# Designing a minibinder for a muscle fatty acid-binding protein

Our binder covers a largely greasy helix and the neighboring loops, and threads its tail between them into a pocket. This surface belongs to a muscle fatty acid-binding protein from Pancrustacea.

The target: MASFVGKKYKLDKSENFDEYMKELGVNMVLRKMGNSVSPTVEVTVDGDTYTMTTTSTFKTSAISFKLGEEFDEETLDGRKVKSIITLDGNKLTQEQKGDKPSTIVREFSDSELITTLTIGAVKSVRVYKAV

Our starting binder, with two helices and 70 residues: SNAAYGVPSPAESRRALRLIDRFLARLREIKRLKRELGEENARLTPEERAILRKLRAIVDKYMGPTASFV

Predicted structure:
Amino acid sequence: MASFVGKKYKLDKSENFDEYMKELGVNMVLRKMGNSVSPTVEVTVDGDTYTMTTTSTFKTSAISFKLGEEFDEETLDGRKVKSIITLDGNKLTQEQKGDKPSTIVREFSDSELITTLTIGAVKSVRVYKAV
Amino acid sequence: SNAAYGVPSPAESRRALRLIDRFLARLREIKRLKRELGEENARLTPEERAILRKLRAIVDKYMGPTASFV
């Protein structure tokens, strides 16, 4: 079992997230909310099915997936896209496909989750601490 | 694109942003008052709960059920 499974990570630092959301096409209202929350992320596994749960003051949501298999995902800007998530060691890589492809790389350690979000030339880094 | 979670008009956006700013400022003020009174660990007040419900309603209007802030 990967060491990060069942651990909770709470957002501590965020850089350039507004610009990432702008490039993704997120409206001003959701960008304001996104810049104001500090979500907690947890990954759990049941058999070969992964569930990533994101909890914030205003919303709890989850996605479930199998590694390497396309699944339907709803993006923050409201598109429904095909996504694939792969795991290499403690690095979970998410590719959101479609007309505005985005990559989310999550690097887990015992103490931190470092999330790097990219779309086109725009990059955001969000650092969570284990709680 | 999926119109179930619509894009707000410029006017709708400005109204929502003003409400969010006001609600967040009030939450900060309540937390400051709790700190000054040594009540930082107190349960959420009815006012705080009401504000949070209104903020969640704004999020729900524009954000799909499975989308998340990453």

Every structure and binding effect here comes from computation, not experiment. Mutations are always in the binder, and the residues they touch are the target's.

## S13K, L52F, S68Y and F69W

Initially, Ser13 grazes Met28 and Val29, Leu52 rests on Thr57 and Phe58, and Ser68 meets Thr54. The tail's Phe69 nestles among Leu30, Met33, Gly34, Val37 and Leu76.

This design's estimated affinity is close to the start's, so we keep the start. Trp69 reaches Phe17, and Tyr68 hydrogen-bonds to Glu73 and Gln94, but contacts lost elsewhere may offset these gains.

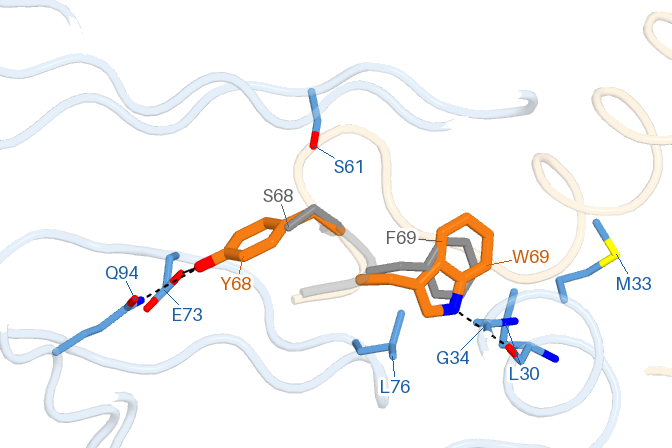
F69W and S68Y, old side chains gray and new orange, with target Leu30, Glu73 and Gln94 in blue. Dashes in these pictures mark polar contacts in a single prediction; the description keeps to bonds found in a majority of the models.

## L17Q, D21S, S68P and V70E

In helix 1, Leu17 touches Met28 and Lys32, and Asp21 salt-bridges Lys32. Ser68 meets Thr54, while the terminal Val70 lies against Phe17 and Leu117.

Benchmarked against the start, this design ranks far lower for predicted binding. Glu70 gains a salt bridge to Arg106, but Ser21 only hydrogen-bonds to Lys32. Burying extra charge probably costs more than it returns.

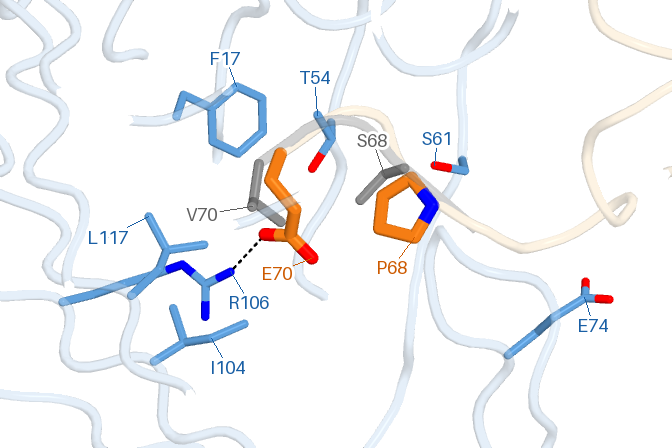
V70E and S68P with target Phe17, Thr54 and Arg106.

## S13W, I20W, Y62F and P65N

Ile20 sits on Lys32 and Met33, and Tyr62 on Val29 and Leu30; Ser13 and Pro65 only brush the target.

The bottom line: much poorer predicted binding. No reliable pose emerges, so contacts cannot tell us why.

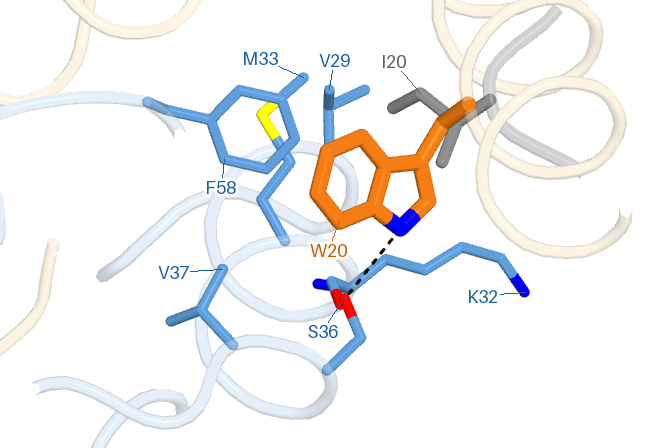
I20W with target Lys32, Met33 and Phe58.

## V59F and A67F

Val59, in helix 2, touches Met33. The tail's Ala67 meets Glu74, and its backbone bonds to Ser61.

Affinity is estimated to be far below the start's. Phe59 gains neighbors, but Phe67 moves to Leu76 and tail backbone bonds disappear, suggesting that the added bulk displaces the tail.

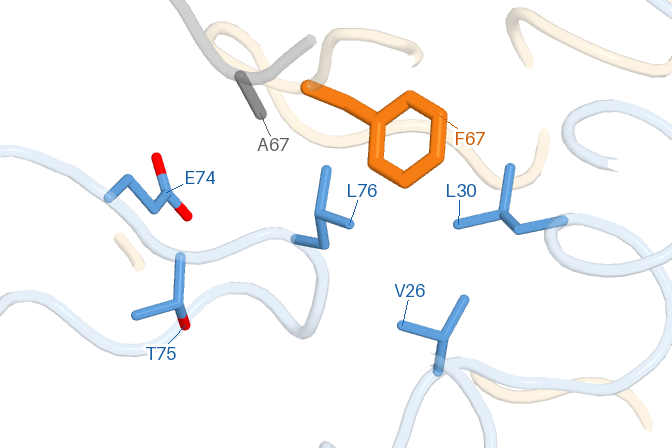
A67F with target Glu74 and Leu76.

## Y5W, L52A, R56Q and F69I

Tyr5 grazes Glu74, Leu52 and Arg56 hold the target's Thr57–Phe58 loop, and Phe69 sits between the target's helix and Leu76.

In predicted binding, this design ranks about level with the start, which stays. Ala52 nearly lets go, while Ile69 retains Gly34, Val37 and Leu76. Apparently position 69 can manage without a ring.

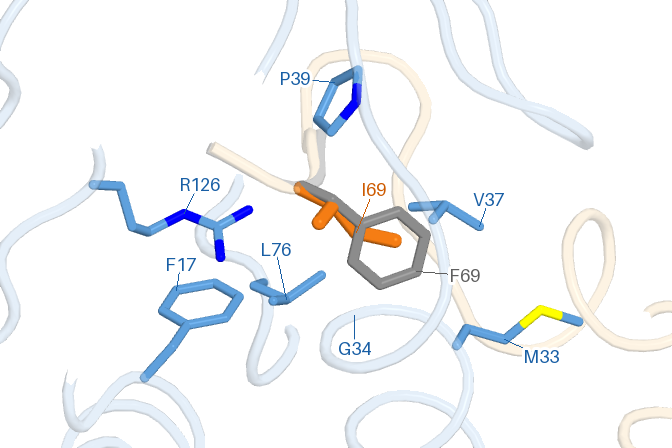
F69I with target Gly34, Val37 and Leu76.

## P8S, M63Y, F69M and V70T

Pro8 touches Asn27, and Met63 touches Leu30, Lys59 and Leu76. Phe69 and Val70 supply the tail's greasy end.

The verdict: far poorer predicted binding. Tyr63 keeps those partners, but Met69 loses Leu30 and Met33, and Thr70 loses Phe17 and Leu117. Thinner hydrophobic packing may be responsible.

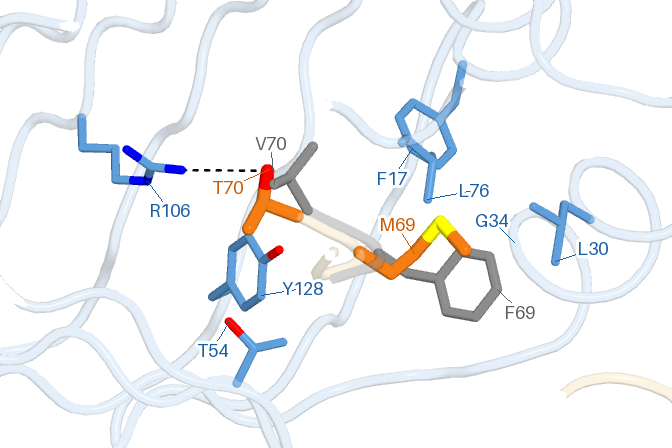
F69M and V70T with target Phe17, Leu30 and Leu76.

## A16N, D21G, F69N and V70K

Ala16 rests on Val29, Asp21 pairs with Lys32, and Phe69 and Val70 occupy the pocket.

Estimated affinity falls below the start's. The pose shifts, Asn16 and Asn69 find no steady partners, and Lys70 pairs with Glu74. This polar tail seems ill suited to the greasy site.

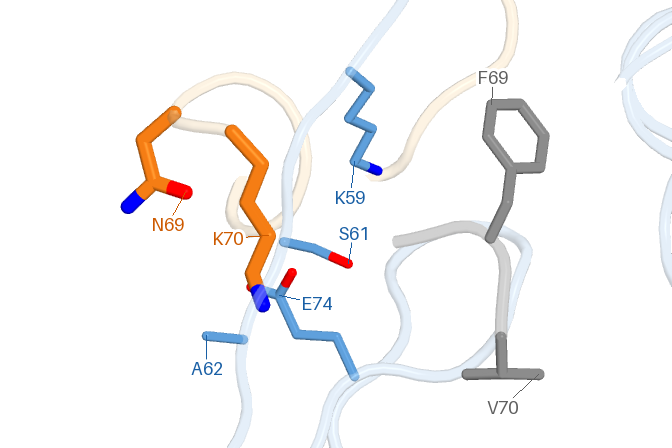
V70K and F69N with target Lys59 and Glu74, the old binder overlaid on the new pose.

## A3F and I58F

Ala3, near the binder's N-terminus, has no steady contact; Ile58, in helix 2, just grazes Val29.

Compared with the start, this design ranks higher for predicted binding and becomes the best design so far. The binder's Phe58 covers Val29 and Leu30, taking over from its Tyr62. Phe3 meets Gly78, and the adjacent backbone bonds to target Gly78 and Lys80. Either ring could help by burying surface; both carry forward.

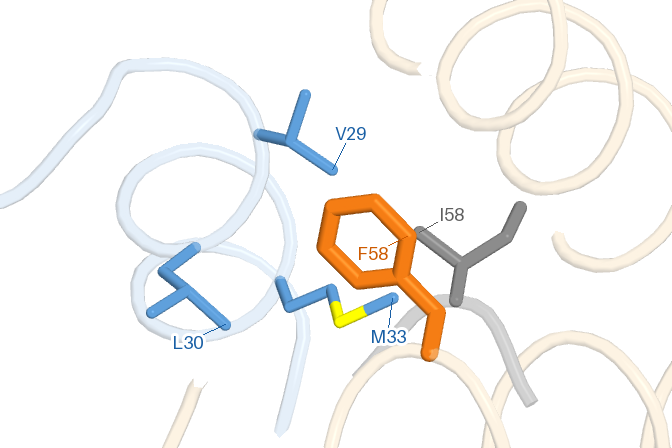
I58F with target Val29, Leu30 and Met33.

## Y5R and A16E

Tyr5 now lies on Gly78, and Ala16 on Val29.

The upshot is poorer predicted binding. Arg5 salt-bridges Glu74, but the new N-terminal backbone bonds vanish. That loss, or Glu16's charge against greasy Val29, may explain it.

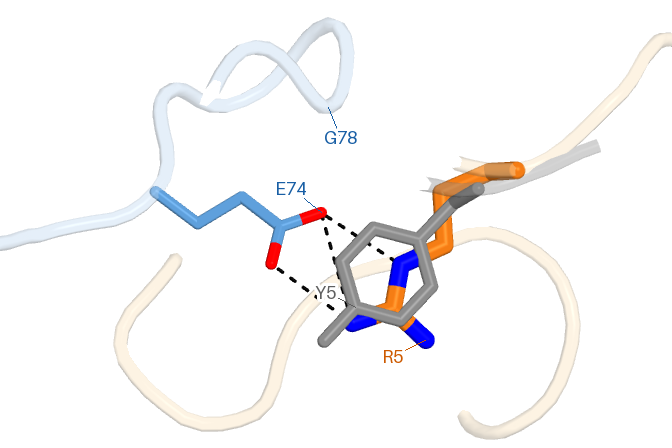
Y5R with target Glu74 and Gly78.

## I20L, L37G, P65R and V70G

Ile20 touches Lys32 and Met33, Leu37 has no steady partner, and Pro65 meets Glu74. Val70 now lies against Ile104 and Leu117.

Affinity is estimated to exceed that of the best design so far, so all four mutations carry forward. Leu20 also reaches target Phe58, Arg65 salt-bridges Glu74, and the backbones of Phe69 and Gly70 bond to Arg126 and Tyr128, respectively. Glycine may let the tail settle, though we cannot credit any single mutation.

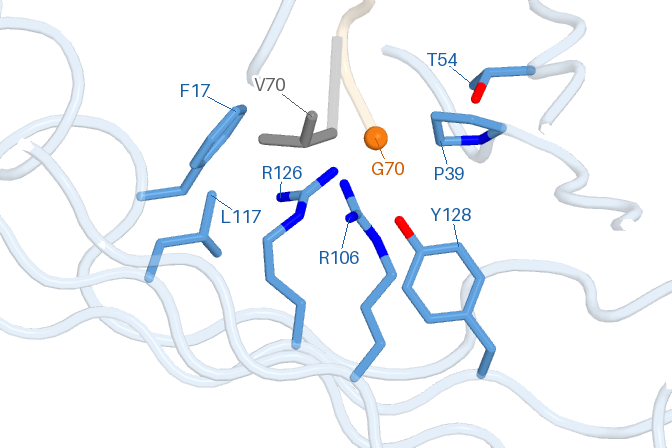
V70G with target Leu117, Arg126 and Tyr128.

## S68Y and F69H

Ser68 still touches Thr54, and Phe69 keeps its hydrophobic neighbors.

Against our new best, this design ranks lower for predicted binding. His69 trades that packing for hydrogen bonds to Gln96 and Arg106. Tyr68 is tolerated alongside Trp69 in our first design, so the more polar histidine is the likelier cause.

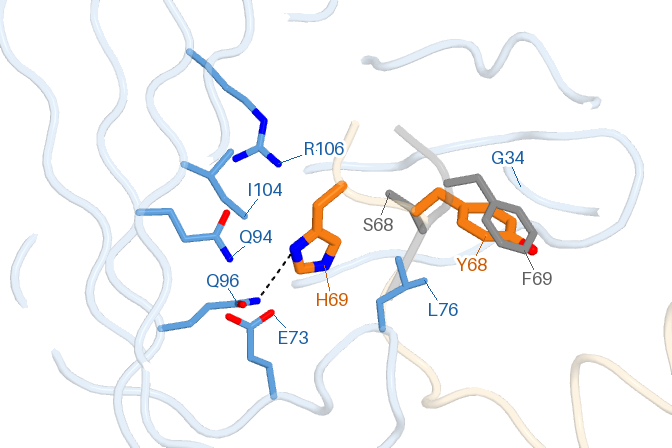
F69H and S68Y with target Leu76, Gln96 and Arg106, the old binder overlaid on the new pose.

## L20N and L52Y

Both leucines touch target Phe58, and Leu20 also covers Lys32 and Met33.

Bottom line: binding is predicted to weaken. Tyr52 bonds to Thr57's backbone as the binder's Arg56 loses that bond. Asn20 only skims its neighbors, probably leaving greasy surface poorly covered.

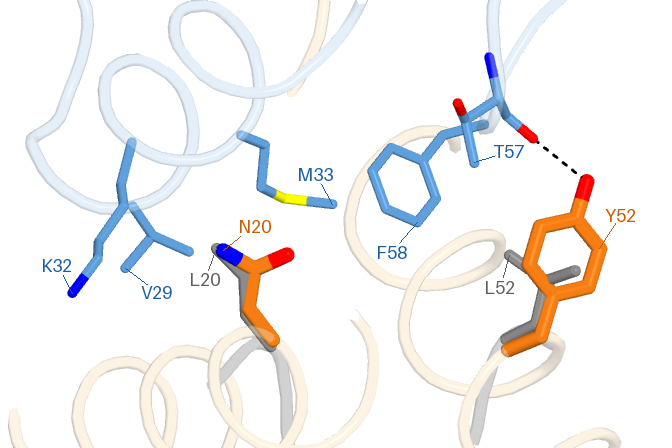
L20N and L52Y with target Met33, Thr57 and Phe58.

## P8Q, F23M, A67H and G70W

Pro8 meets Asn27, and Phe23 rests on target Thr57 and Phe58. The backbones of Ala67 and Gly70 bond to Ser61 and Tyr128, respectively.

Estimated affinity is far below that of the best design so far. Without a dependable pose, crowding of the tail is only a guess.

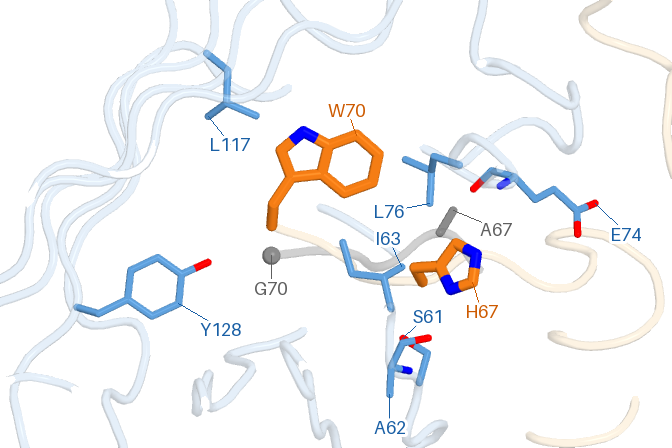
G70W and A67H with target Ser61, Leu76 and Tyr128.

## D21F, L52Q, L55Y and V59I

Asp21 pairs with Lys32. Along helix 2, Leu52 and Leu55 touch target Phe58, and Val59 touches Met33 and Lys59.

This design ranks far below the best design so far in predicted binding. Tyr55 and Ile59 add packing, but Phe21 finds no partner, and the salt bridges to target Lys32 and Glu74 break. Those losses plausibly dominate.

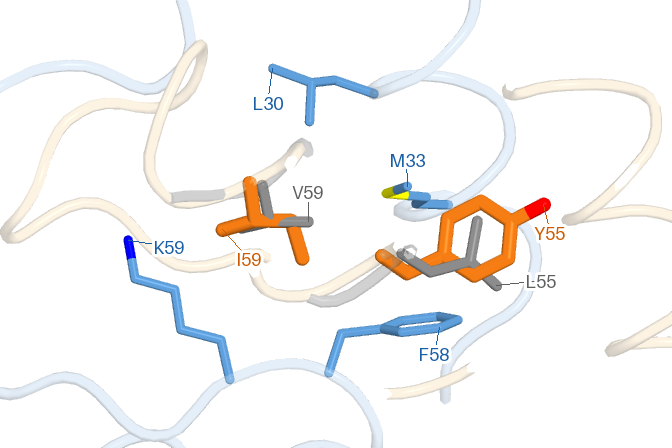
V59I and L55Y with target Met33, Phe58 and Lys59.

## F58N, Y62N, R65N and F69Y

The binder's Phe58 covers Val29 and Leu30, Tyr62 grazes Asn27 and Leu30, Arg65 pairs with Glu74, and Phe69 fills its greasy site.

The result: much poorer predicted binding. The pose shifts, with Tyr69 hydrogen-bonding to Gln96 and Leu76's backbone. Asn58 hardly touches the target and Asn65 cannot salt-bridge, so several losses probably add up.

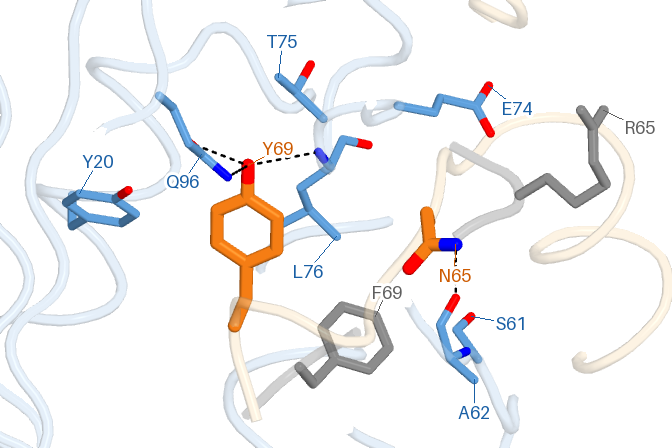
F69Y and R65N with target Glu74, Leu76 and Gln96, the old binder overlaid on the new pose.

## V59Y and G64N

Val59 sits against Met33 and Lys59, and Gly64's backbone bonds to that lysine.

Affinity is estimated to drop far below the best design so far. Tyr59 adds target Phe58, and Asn64 bonds to Glu74 and Thr75, but the binder's Arg65 loses its bonds to Glu74. The larger side chains may rearrange the tail's entrance.

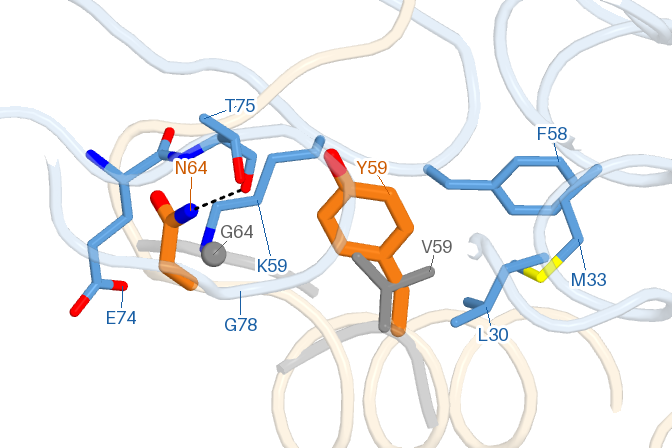
V59Y and G64N with target Met33, Lys59 and Glu74.

## L17V, L20M, D21G and F69L

Leu17 touches Met28 and Val29, Leu20 spans target Lys32, Met33 and Phe58, Asp21 pairs with Lys32, and Phe69's neighbors include Leu30.

Benchmarked against the best design so far, this one ranks lower for predicted binding. The salt bridge goes, Met20 misses target Phe58, and Leu69 misses Leu30. Any of these could contribute.

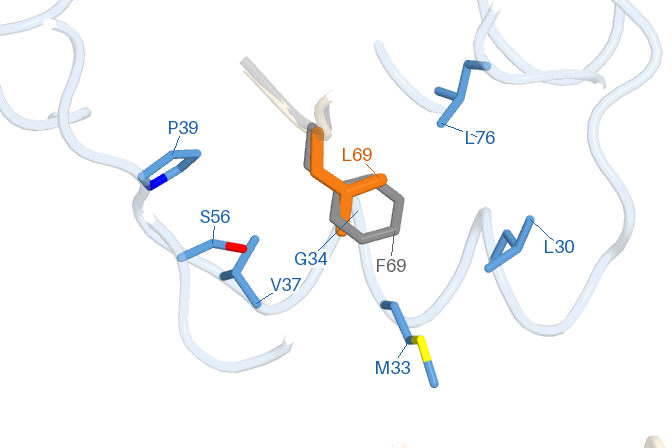
F69L with target Leu30, Met33 and Leu76.

## Y5H, G38E, R65P and G70P

Tyr5 and Arg65 both engage Glu74, Gly38 has no steady contact, and Gly70 bonds to Tyr128.

On balance, predicted binding is about unchanged, and we keep the best design so far. Pro65 gives up the salt bridge, while Pro70 fits against Phe17, Ile104 and Leu117 and bonds to Arg126 and Tyr128. Gains and losses may cancel.

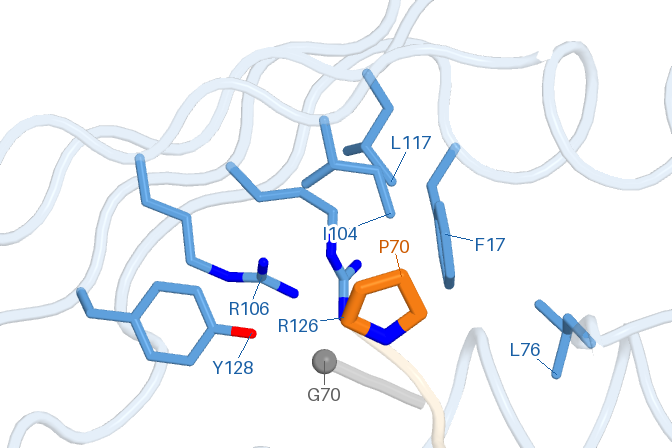
G70P with target Phe17, Ile104 and Leu117.

## L52I and Y62Q

Leu52 leans on target Phe58, while Tyr62 only brushes Asn27 and Leu30.

Estimated affinity is lower than that of the best design so far. Gln62 meets Leu30, but Ile52 slips off target Phe58, and the binder's Tyr5 and Pro8 lose contacts. Perhaps Tyr62 helps position that N-terminal loop.

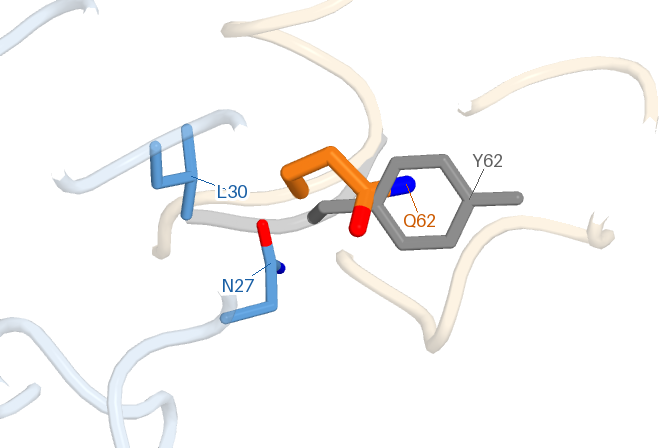
Y62Q with target Asn27 and Leu30.

## A3F, I20L, L37G, I58F, P65R and V70G together

These six mutations make our best design overall, with a confidently modelled interface and far better predicted binding than the start.

Its sequence: SNFAYGVPSPAESRRALRLLDRFLARLREIKRLKREGGEENARLTPEERAILRKLRAFVDKYMGRTASFG

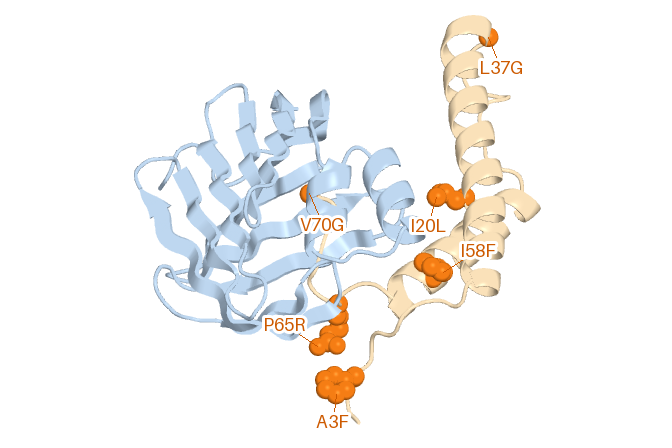
The final complex, target pale blue and binder pale orange, with side chains that differ from the start as orange spheres.

So what does this target want? Our mutations come in groups, so each positional lesson is an inference. The predictions favor hydrophobic cover for the target's helix and its Phe58 loop, supplied by the binder's Leu20 and Phe58 with support from its Leu17, Phe23, Leu52, Leu55 and Val59. They also favor Asp21 opposite target Lys32: every design replacing it fares worse. The binder's Phe3 accompanies a gain, though its own contact does not persist, and Arg65's bridge to target Glu74 appears replaceable.

In the tail, the predictions favor backbone hydrogen bonds and a sizable hydrophobic residue at 69. Phenylalanine serves, and tryptophan and isoleucine appear tolerated, although designs with leucine or methionine fall behind. Position 70 suits something compact and nonpolar: glycine, proline or valine.

They argue against polar side chains at binder positions 16, 20, 58, 69 and 70, and against extra bulk at 59, 64 and 67. Above all, they favor a binder that keeps the greasy surface covered and its tail seated in the pocket.